Target, a DUF3006 domain-containing protein from Bacillota: MAISERQAMVIDRIVDGVWAVLLSGDGQKQLTVPVEKLPAGSREGMWLQVRLEDGRLVEAELDLEKTEEVKARIQLKRARLLERMQRREGGT

Starting antibody Fv, each chain numbered sequentially: VH: EVQLVESGGGLVQPGGSLRLSCAASGFTDSISYMHWVRQAPGKGLEWVAYINANSGITSYADSVKGRFTISADTSKNTAYLQMNSLRAEDTAVYYCARFGSEDGDPKYYWGQGTLVTVSS VL: DIQMTQSPSSLSASVGDRVTITCRASQSIKDLFAWYQQKPGKAPKLLIYSASRLASGVPSRFSGSRSGTDFTLTISSLQPEDFATYYCQQFPDFPYTFGQGTKVEIK

Here is the predicted structure of the unmutated complex.
């Protein structure tokens, strides 16, 4: 029986208008698929719940909750970086 | 018009540190991802690092892992490369680059490069 | 890691010549492949994307093709501005890799 895994992957990039690069959150797993294999409404930066069989994409659903969670986490990191940079520019 | 501008290159001794900046302008969205690619004098192109600021995912060439750190500030549309423990073989012109599409049209962008010289 | 083997490393040619440069990938990369032109002191410029598609603003004398893992850049009639170094690149598989380059020189 084929090895079947469910996991979260992000649509990292759309390349040349035809290929989507999917990455796991740790960047250790990469999968490149035709964009037509993705759910309707898929765009760069959206997270998917995918099912893989022997490393091949067999199912993908948009994970809008995770998409918003990661966006908020990155915005918080951005705000902390900006605050530190502004203190360095204006402080002693 | 779309521009990528590197800065921060210079002369540094082995074991030293430098921080490179890549300022992006003219894109229809804020910077989401960026690559660094370097070229030693008279040599070919070598990919160095990648960041996607929207996912937080990074990737590095083996030659720089543990010494270089890529980061981004999307509010300034700027990516950074912190280079520590520099070696003579890190001497190169460093380019920032984007390899992808804009509005479905493949548009690959490169900066003009910034020279890093590591010499005692 | 995917290796890109580019040949020749250099060639001499005259204006008007047909020039062919090849790149071989060490494993299948489908059409995730580009050709660049680089002149001294300048950044690389995209010529061909998706193995065979001409980038915007690039003259039609440039063409690209793929057969399996073998990729070819052809310049049908070499012009003075085409004397440069040419690189192939695979993507999006990390680490991204380039061919070693082909310097096209005036004879």
């Amino acid at each position: 029986m084929a090895i079947s895994e469910r996991q979260a992957m992000v649509i990292d990039r759309i390349v040349d208008g035809v290929w989507a690069v999917l990455l796991s959150g740790d960047g250790q797993k990469q999968l490149t698929v035709p964009v037509e294999k993705l759910p309707a409404g898929s765009r760069e930066g959206m997270w998917l719940q995918v099912r893989l069989e022997d490393g091949r994409l067999v199912e993908a659903e948009l994970d809008l909750e995770k998409t918003e969670e990661v966006k908020a986490r990155i915005q918080l990191k951005r705000a902390r970086l900006l605050e530190r940079m502004q203190r360095r520019e204006g402080g002693t | 018009e779309v521009q990528l501008v590197e800065s921060g290159g210079g002369l540094v001794q082995p074991g030293g540190s430098l921080r490179l900046s890549c300022a992006a302008s003219g894109f229809t969205d804020s910077i989401s991802y960026m690559h660094w690619v370097r070229q030693a004098p008279g040599k070919g192109l070598e990919w160095v690092a990648y960041i996607n600021a929207n996912s937080g995912i990074t990737s590095y060439a083996d030659s720089v892992k543990g010494r270089f750190t890529i980061s981004a500030d999307t509010s300034k549309n700027t990516a950074y490369l912190q280079m520590n423990s520099l070696r003579a073989e890190d001497t190169a012109v460093y380019y920032c680059a984007r390899f992808g599409s804009e509005d479905g049209d493949p548009k690959y962008y490169w900066g003009q490069g910034t020279l890093v010289t590591v010499s005692s | 890691d995917i290796q890109m083997t580019q040949s020749p490393s250099s060639l001499s040619a005259s204006v008007g010549d047909r020039v062919t440069i090849t790149c071989r990938a060490s494993q299948s990369i489908k059409d995730l492949f580009a050709w660049y032109q680089q002149k001294p002191g300048k950044a690389p410029k995209l010529l061909i994307y998706s193995a065979s598609r001409l980038a915007s603003g690039v003259p039609s004398r440039f063409s690209g093709s793929r057969s399996g893992t073998d990729f070819t850049l052809t310049i049908s009639s070499l012009q003075p501005e085409d004397f440069a170094t040419y690189y192939c690149q695979q993507f999006p598989d990390f680490p991204y890799t380039f061919g070693q380059g082909t310097k096209v020189e005036i004879k």

All structures and binding outcomes here are predicted by computer, not measured.

## Candidate 1

VL Leu32 packs against target Trp19 and Thr32. Judge the VL p.Leu32Ile variant: does predicted binding drop?

Result: No, it climbs, and this becomes the reference. Ile32 keeps target Trp19 and trades Thr32 for Val15, perhaps a better hydrophobic fit in this pose. VH Glu102 also gains a salt bridge to target Arg43.

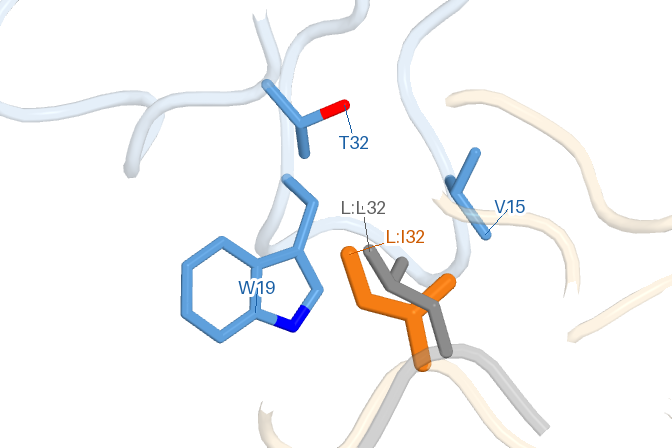
VL p.Leu32Ile beside target Val15, Trp19 and Thr32, with the old side chain gray, the new orange and the target blue. Only one of the repeated predictions is pictured each time, with dashes for its possible hydrogen bonds; the discussion ignores those that don't recur across predictions.

## Candidate 2

VH Pro106 grazes target Asp16, while VH Tyr108 hydrogen-bonds to it and packs against it. True or false: with VH p.Pro106Leu/p.Tyr108Ile, predicted binding falls below the reference's.

Result: True, far below, and no reliable pose emerges. Losing the tyrosine hydroxyl or the proline's loop rigidity could be responsible.

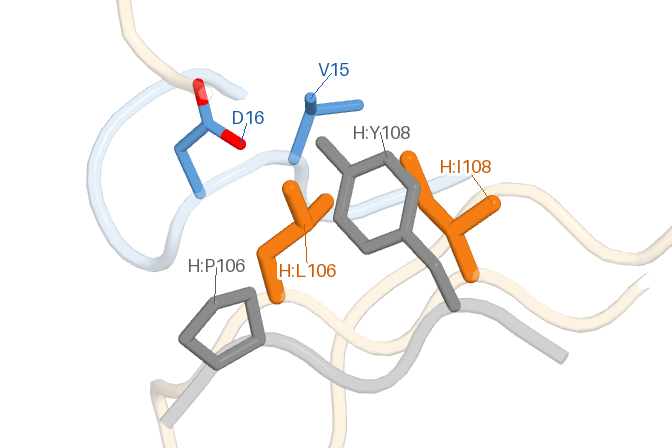
VH p.Pro106Leu/p.Tyr108Ile near target Val15 and Asp16.

## Candidate 3

VH Tyr33 and VL Phe94 pack on target Arg13, VH Ser101 bonds backbone to backbone with target Asp16, and VL Ile32 contacts target Val15 and Trp19. How do VH p.Tyr33Arg/p.Ser101Lys and VL p.Ile32Thr/p.Phe94Arg change predicted binding?

Result: They erode it severely, leaving the pose uncertain. Two new arginines may repel target Arg13, though no edit is isolated.

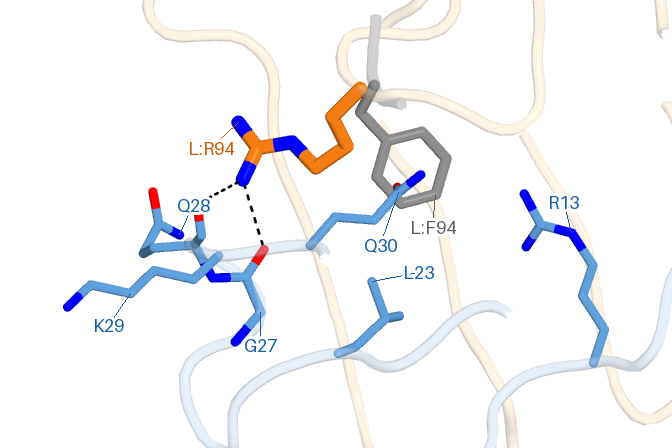
VL p.Phe94Arg with target Arg13, Leu23 and Gly27 through Gln30.

## Candidate 4

VL Pro92, in CDR-L3, only brushes target Thr32. Would VL p.Pro92Asp make predicted binding worse or better?

Result: Better, and the edit is kept. Asp92 bonds through its backbone to target Gln30 and Thr32, and through its side chain to Thr32. Unlike proline, it offers a backbone NH and a polar tip, which likely outweigh the loss of VH Glu102's salt bridge.

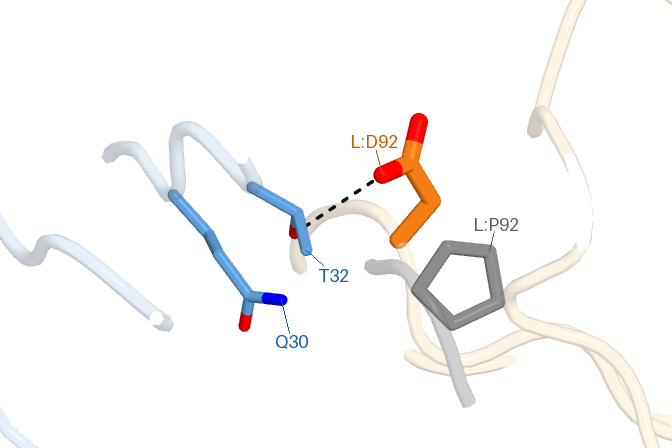
VL p.Pro92Asp beside target Gln30 and Thr32.

## Candidate 5

VH Ala53 lies at the edge of target Ile74 and Arg78; VH Tyr108 hydrogen-bonds to target Asp16. Judge VH p.Ala53Ser/p.Tyr108Ile: does predicted binding drop?

Result: Yes, sharply. Ser53 remains peripheral, Ile108 makes no lasting contact, and VH Ser101 loses its backbone pairing with target Asp16. Suspicion falls on p.Tyr108Ile, shared with candidate 2.

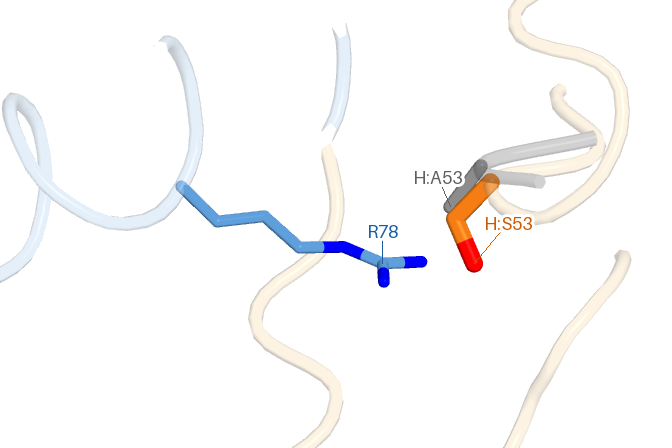
VH p.Ala53Ser near target Arg78.

## Candidate 6

VH Tyr33 packs on target Arg13, and VH Tyr50 hydrogen-bonds to target Asp12 and Arg13. VH Gly56 skims target Ile74, and VH Glu102 sits near the like-charged target Glu44. True or false: VH p.Tyr33Phe/p.Tyr50Arg/p.Gly56Glu/p.Glu102Leu lowers predicted binding.

Result: True. Phe33 keeps its packing, while Arg50 and Glu56 form salt bridges to target Asp12 and Lys77, respectively. But Arg50 also approaches target Arg13, and that repulsion may contribute to the loss.

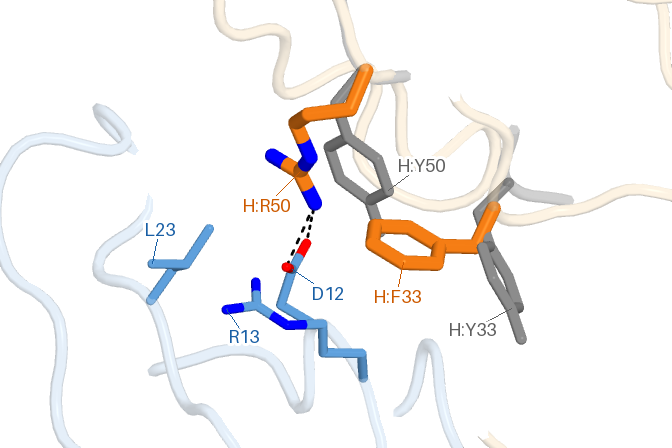
VH p.Tyr33Phe/p.Tyr50Arg with target Asp12, Arg13 and Leu23, the old binder overlaid on the new pose.

## Candidate 7

VH Asn52 hydrogen-bonds to target Asp12, VH Ser101 to target Asp16, and VL Asp92 to target Gln30 and Thr32; VH Ala53 grazes target Ile74 and Arg78. What do VH p.Asn52His/p.Ala53Phe/p.Ser101Lys and VL p.Asp92Glu do to predicted binding?

Result: They weaken it greatly, and no dependable pose is found. All four side chains grow, so crowding is plausible.

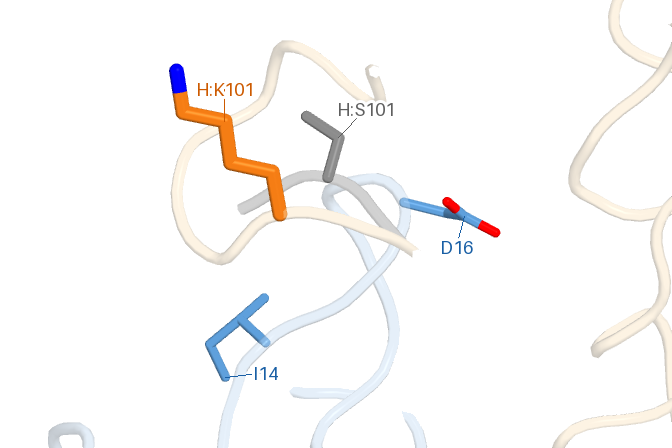
VH p.Ser101Lys with target Ile14 and Asp16, the variant overlaid on the earlier pose.

## Candidate 8

VL Phe91 packs on target Val15 and bonds through its backbone to target Gln30. Would VL p.Phe91Val be modelled as worse or better?

Result: Worse. Val91 keeps the backbone bond but seems too short to reach target Val15. Neighboring VL Asp92 also loses its backbone bond to target Thr32.

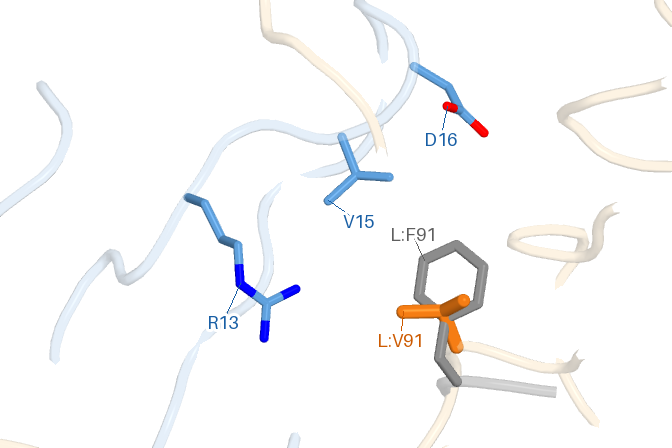
VL p.Phe91Val near target Arg13, Val15 and Asp16.

## Candidate 9

VL Asp92 hydrogen-bonds to target Gln30 and Thr32. Judge VL p.Asp92Leu: does predicted binding drop?

Result: Yes, it drops. Leu92 retains the backbone bond to target Gln30 but merely packs against Thr32. Since leucine resembles aspartate in shape, polarity probably matters here.

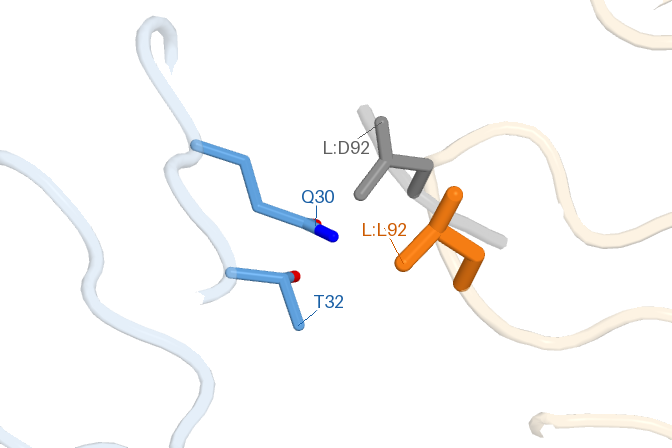
VL p.Asp92Leu beside target Gln30 and Thr32.

## Candidate 10

VH Tyr50 bonds to target Asp12 and Arg13, VH Glu102 lies near target Glu44, and VH Gly104 brushes target Gly17. VL Asp93 engages target Lys29 and Gln30. True or false: VH p.Tyr50Met/p.Glu102Pro/p.Gly104Asp with VL p.Asp93Val reduces predicted binding.

Result: True. None of the new residues makes firm contact. Losing Tyr50's hydrogen bonds and Asp93's salt bridge to target Lys29 may both matter.

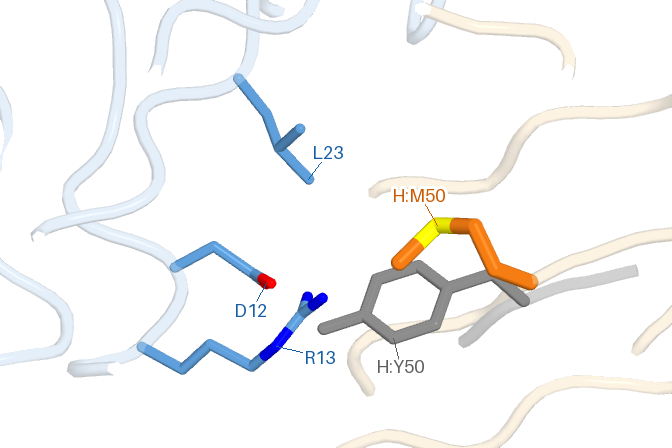
VH p.Tyr50Met near target Asp12, Arg13 and Leu23.

## Candidate 11

VH Ile57, in CDR-H2, rests on target Val10, Leu23, Gly25 and Trp47. How does VH p.Ile57Leu change predicted binding?

Result: It leaves it about the same, so Ile57 stays. Leu57 packs on target Leu23 and Gly27, suggesting that this patch tolerates either hydrophobic shape.

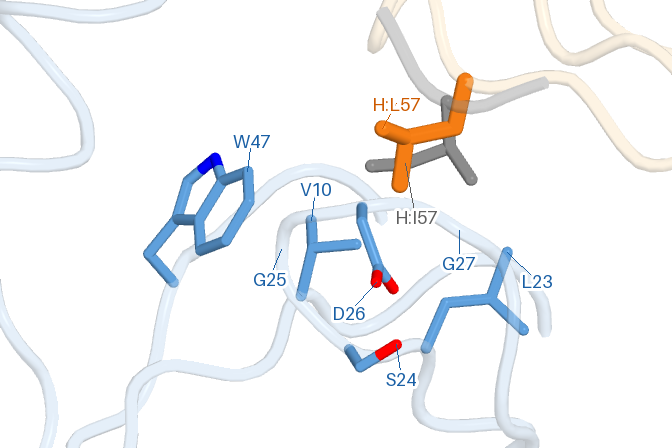
VH p.Ile57Leu with target Val10, Leu23 through Gly27, and Trp47.

## Candidate 12

VH Ser101, in CDR-H3, holds target Asp16 through backbone hydrogen bonds. Would VH p.Ser101Val make predicted binding worse or better?

Result: Better, giving a new reference. Val101 makes the same bonds, and VL Phe91 loses its packing on target Val15, so the contacts do not explain the gain.

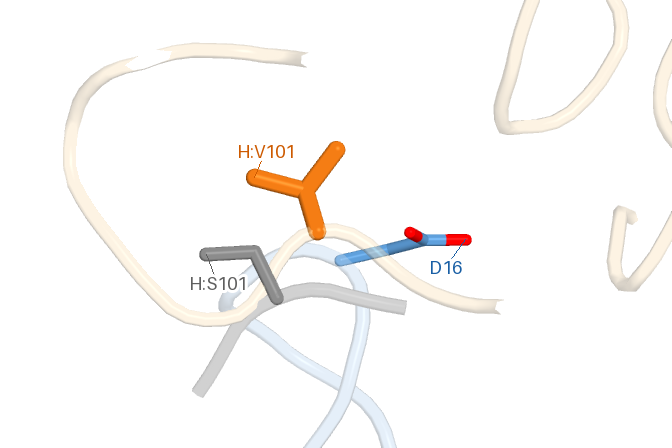
VH p.Ser101Val beside target Asp16.

## Candidate 13

VH Ser55 packs on target Val10 and hydrogen-bonds to target Asp12; VL Phe91 has a backbone bond to target Gln30. Judge VH p.Ser55Ile with VL p.Phe91Leu: does predicted binding drop?

Result: Yes, steeply. Ile55 trades the hydrogen bond for packing on target Val10, Asp12 and Gly45, while Leu91 keeps its backbone bond. These changes do not readily explain so large a fall.

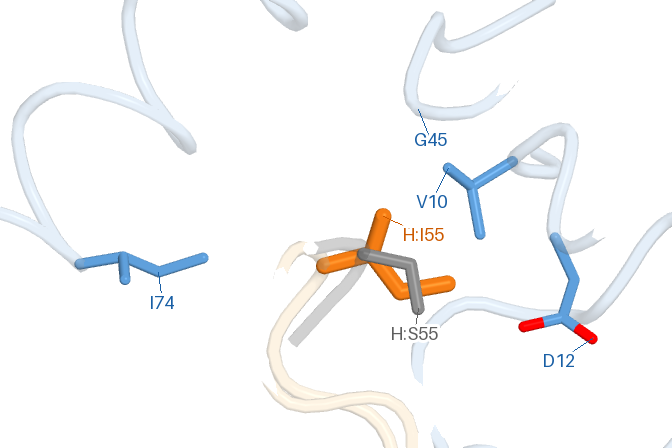
VH p.Ser55Ile among target Val10, Asp12, Gly45 and Ile74.

## Candidate 14

VH Ser55 contacts target Val10 and Asp12, while VH Phe99 grazes target Arg13 and Val15. True or false: VH p.Ser55Ile/p.Phe99Thr weakens predicted binding.

Result: False; it improves, and both edits carry forward. Ile55 packs as in candidate 13, Thr99 makes no stable contact, and VH Asn54 gains a hydrogen bond to target Arg78. Ile55's effect seems to depend on the accompanying edit, so neither earns sole credit.

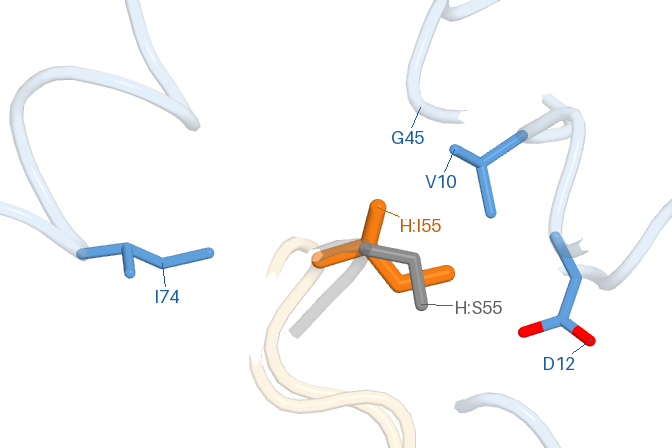
VH p.Ser55Ile among target Val10, Asp12, Gly45 and Ile74.

## Candidate 15

In this reference, VL Phe91 packs on target Val15 and bonds to target Gln30. How does VL p.Phe91Leu alone change predicted binding?

Result: It erodes it. Leu91 keeps the backbone bond but misses target Val15, and VL Asp92 loses its side-chain bond to target Thr32. The ring apparently helps in this setting.

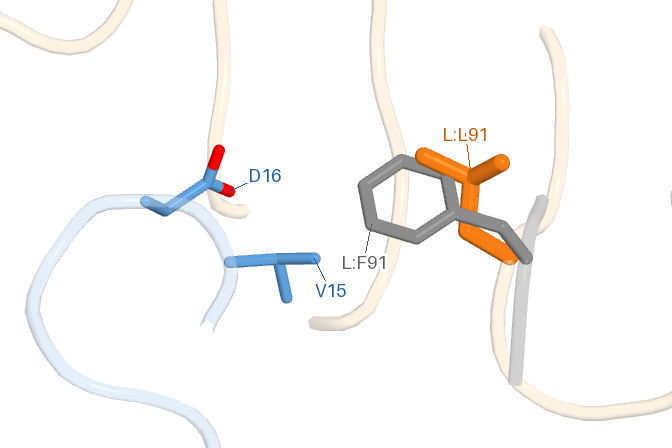
VL p.Phe91Leu near target Val15 and Asp16.

## Candidate 16

VH Tyr50 both packs on and hydrogen-bonds to target Asp12 and Arg13. Would VH p.Tyr50Leu be modelled as worse or better?

Result: Worse. Leu50 scarcely reaches either residue. As with the arginine and methionine variants, the missing ring and hydroxyl are a likely cost.

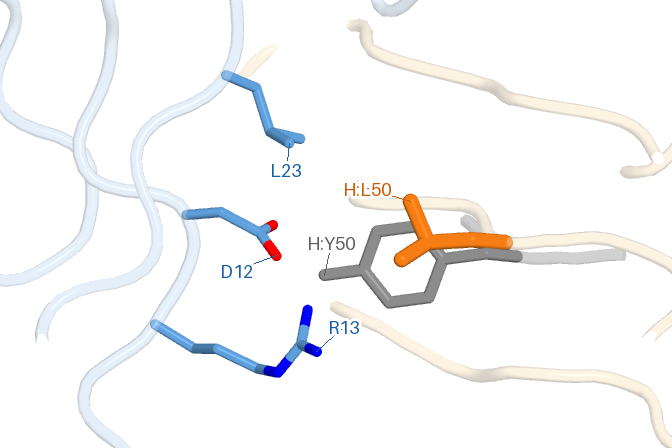
VH p.Tyr50Leu near target Asp12, Arg13 and Leu23.

## Candidate 17

VH Ala53 skims target Ile74 and Arg78. VL Ile32 packs on target Trp19 and Thr32, VL framework Tyr49 on target Asp16, and VL Phe91 on target Val15. Judge VH p.Ala53Ser with VL p.Ile32Leu/p.Tyr49Arg/p.Phe91Leu: does predicted binding drop?

Result: No, it climbs, and all four are kept. Arg49 forms a salt bridge with target Asp16, and Ser53's backbone bonds to target Arg78. Leu32 packs on target Thr32, and Leu91 retains its bond to target Gln30. The new polar contacts may offset Leu91's cost and the VH tyrosines' lost hold on target Arg13, but no edit is isolated.

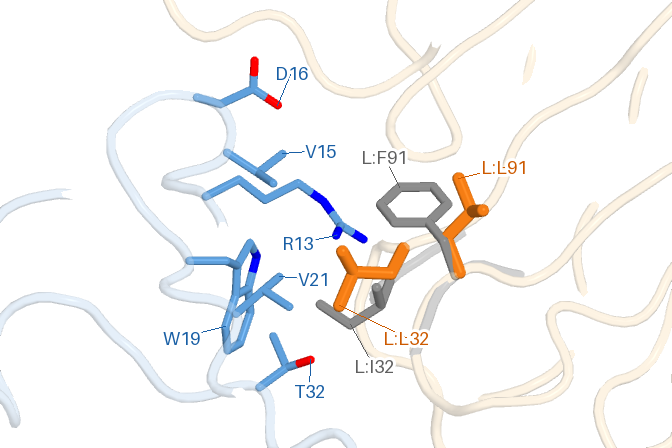
VL p.Ile32Leu/p.Phe91Leu with target Arg13, Val15, Asp16, Trp19, Val21 and Thr32.

## What the predictions favor

Candidate 17 is the best design, with a confidently modelled interface and far better predicted binding than the start. It carries VH p.Ala53Ser/p.Ser55Ile/p.Phe99Thr/p.Ser101Val and VL p.Tyr49Arg/p.Phe91Leu/p.Pro92Asp, with VL Leu32 restored.

Final sequence: VH: EVQLVESGGGLVQPGGSLRLSCAASGFTDSISYMHWVRQAPGKGLEWVAYINSNIGITSYADSVKGRFTISADTSKNTAYLQMNSLRAEDTAVYYCARTGVEDGDPKYYWGQGTLVTVSS VL: DIQMTQSPSSLSASVGDRVTITCRASQSIKDLFAWYQQKPGKAPKLLIRSASRLASGVPSRFSGSRSGTDFTLTISSLQPEDFATYYCQQLDDFPYTFGQGTKVEIK

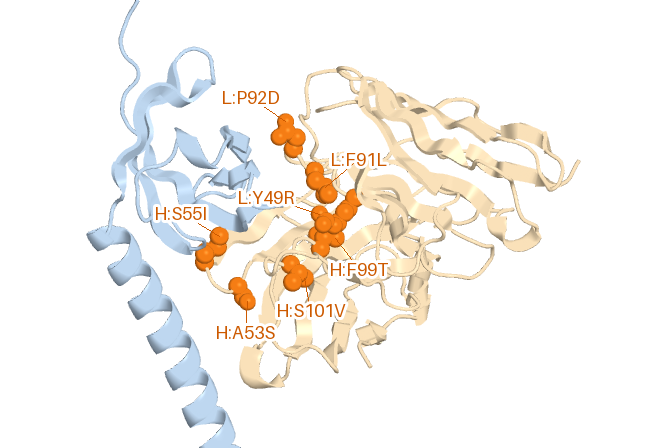
The final complex, target pale blue and binder pale orange, with side chains that differ from the start as orange spheres.

The predictions favor hydrogen-bonding partners around target Asp12, supplied by VH Tyr33, Tyr50 and Asn52, and positive or polar ones around target Asp16, supplied by VL Arg49, Ser50 and Arg53. Target Gln30 and Thr32 suit CDR-L3 backbone bonds and a short, polar VL Asp92. Target Val10 and Leu23 accommodate branched hydrophobic side chains at VH 55 and 57, while VH Ser53 and Asn54 reach target Arg78.

They disfavor replacing VH Tyr50, putting leucine at VL 92, or shrinking VL Phe91 on its own. On evidence from combined edits only, they also argue against replacing VH Tyr108, putting lysine at VH 101, or adding positive charge beside target Arg13.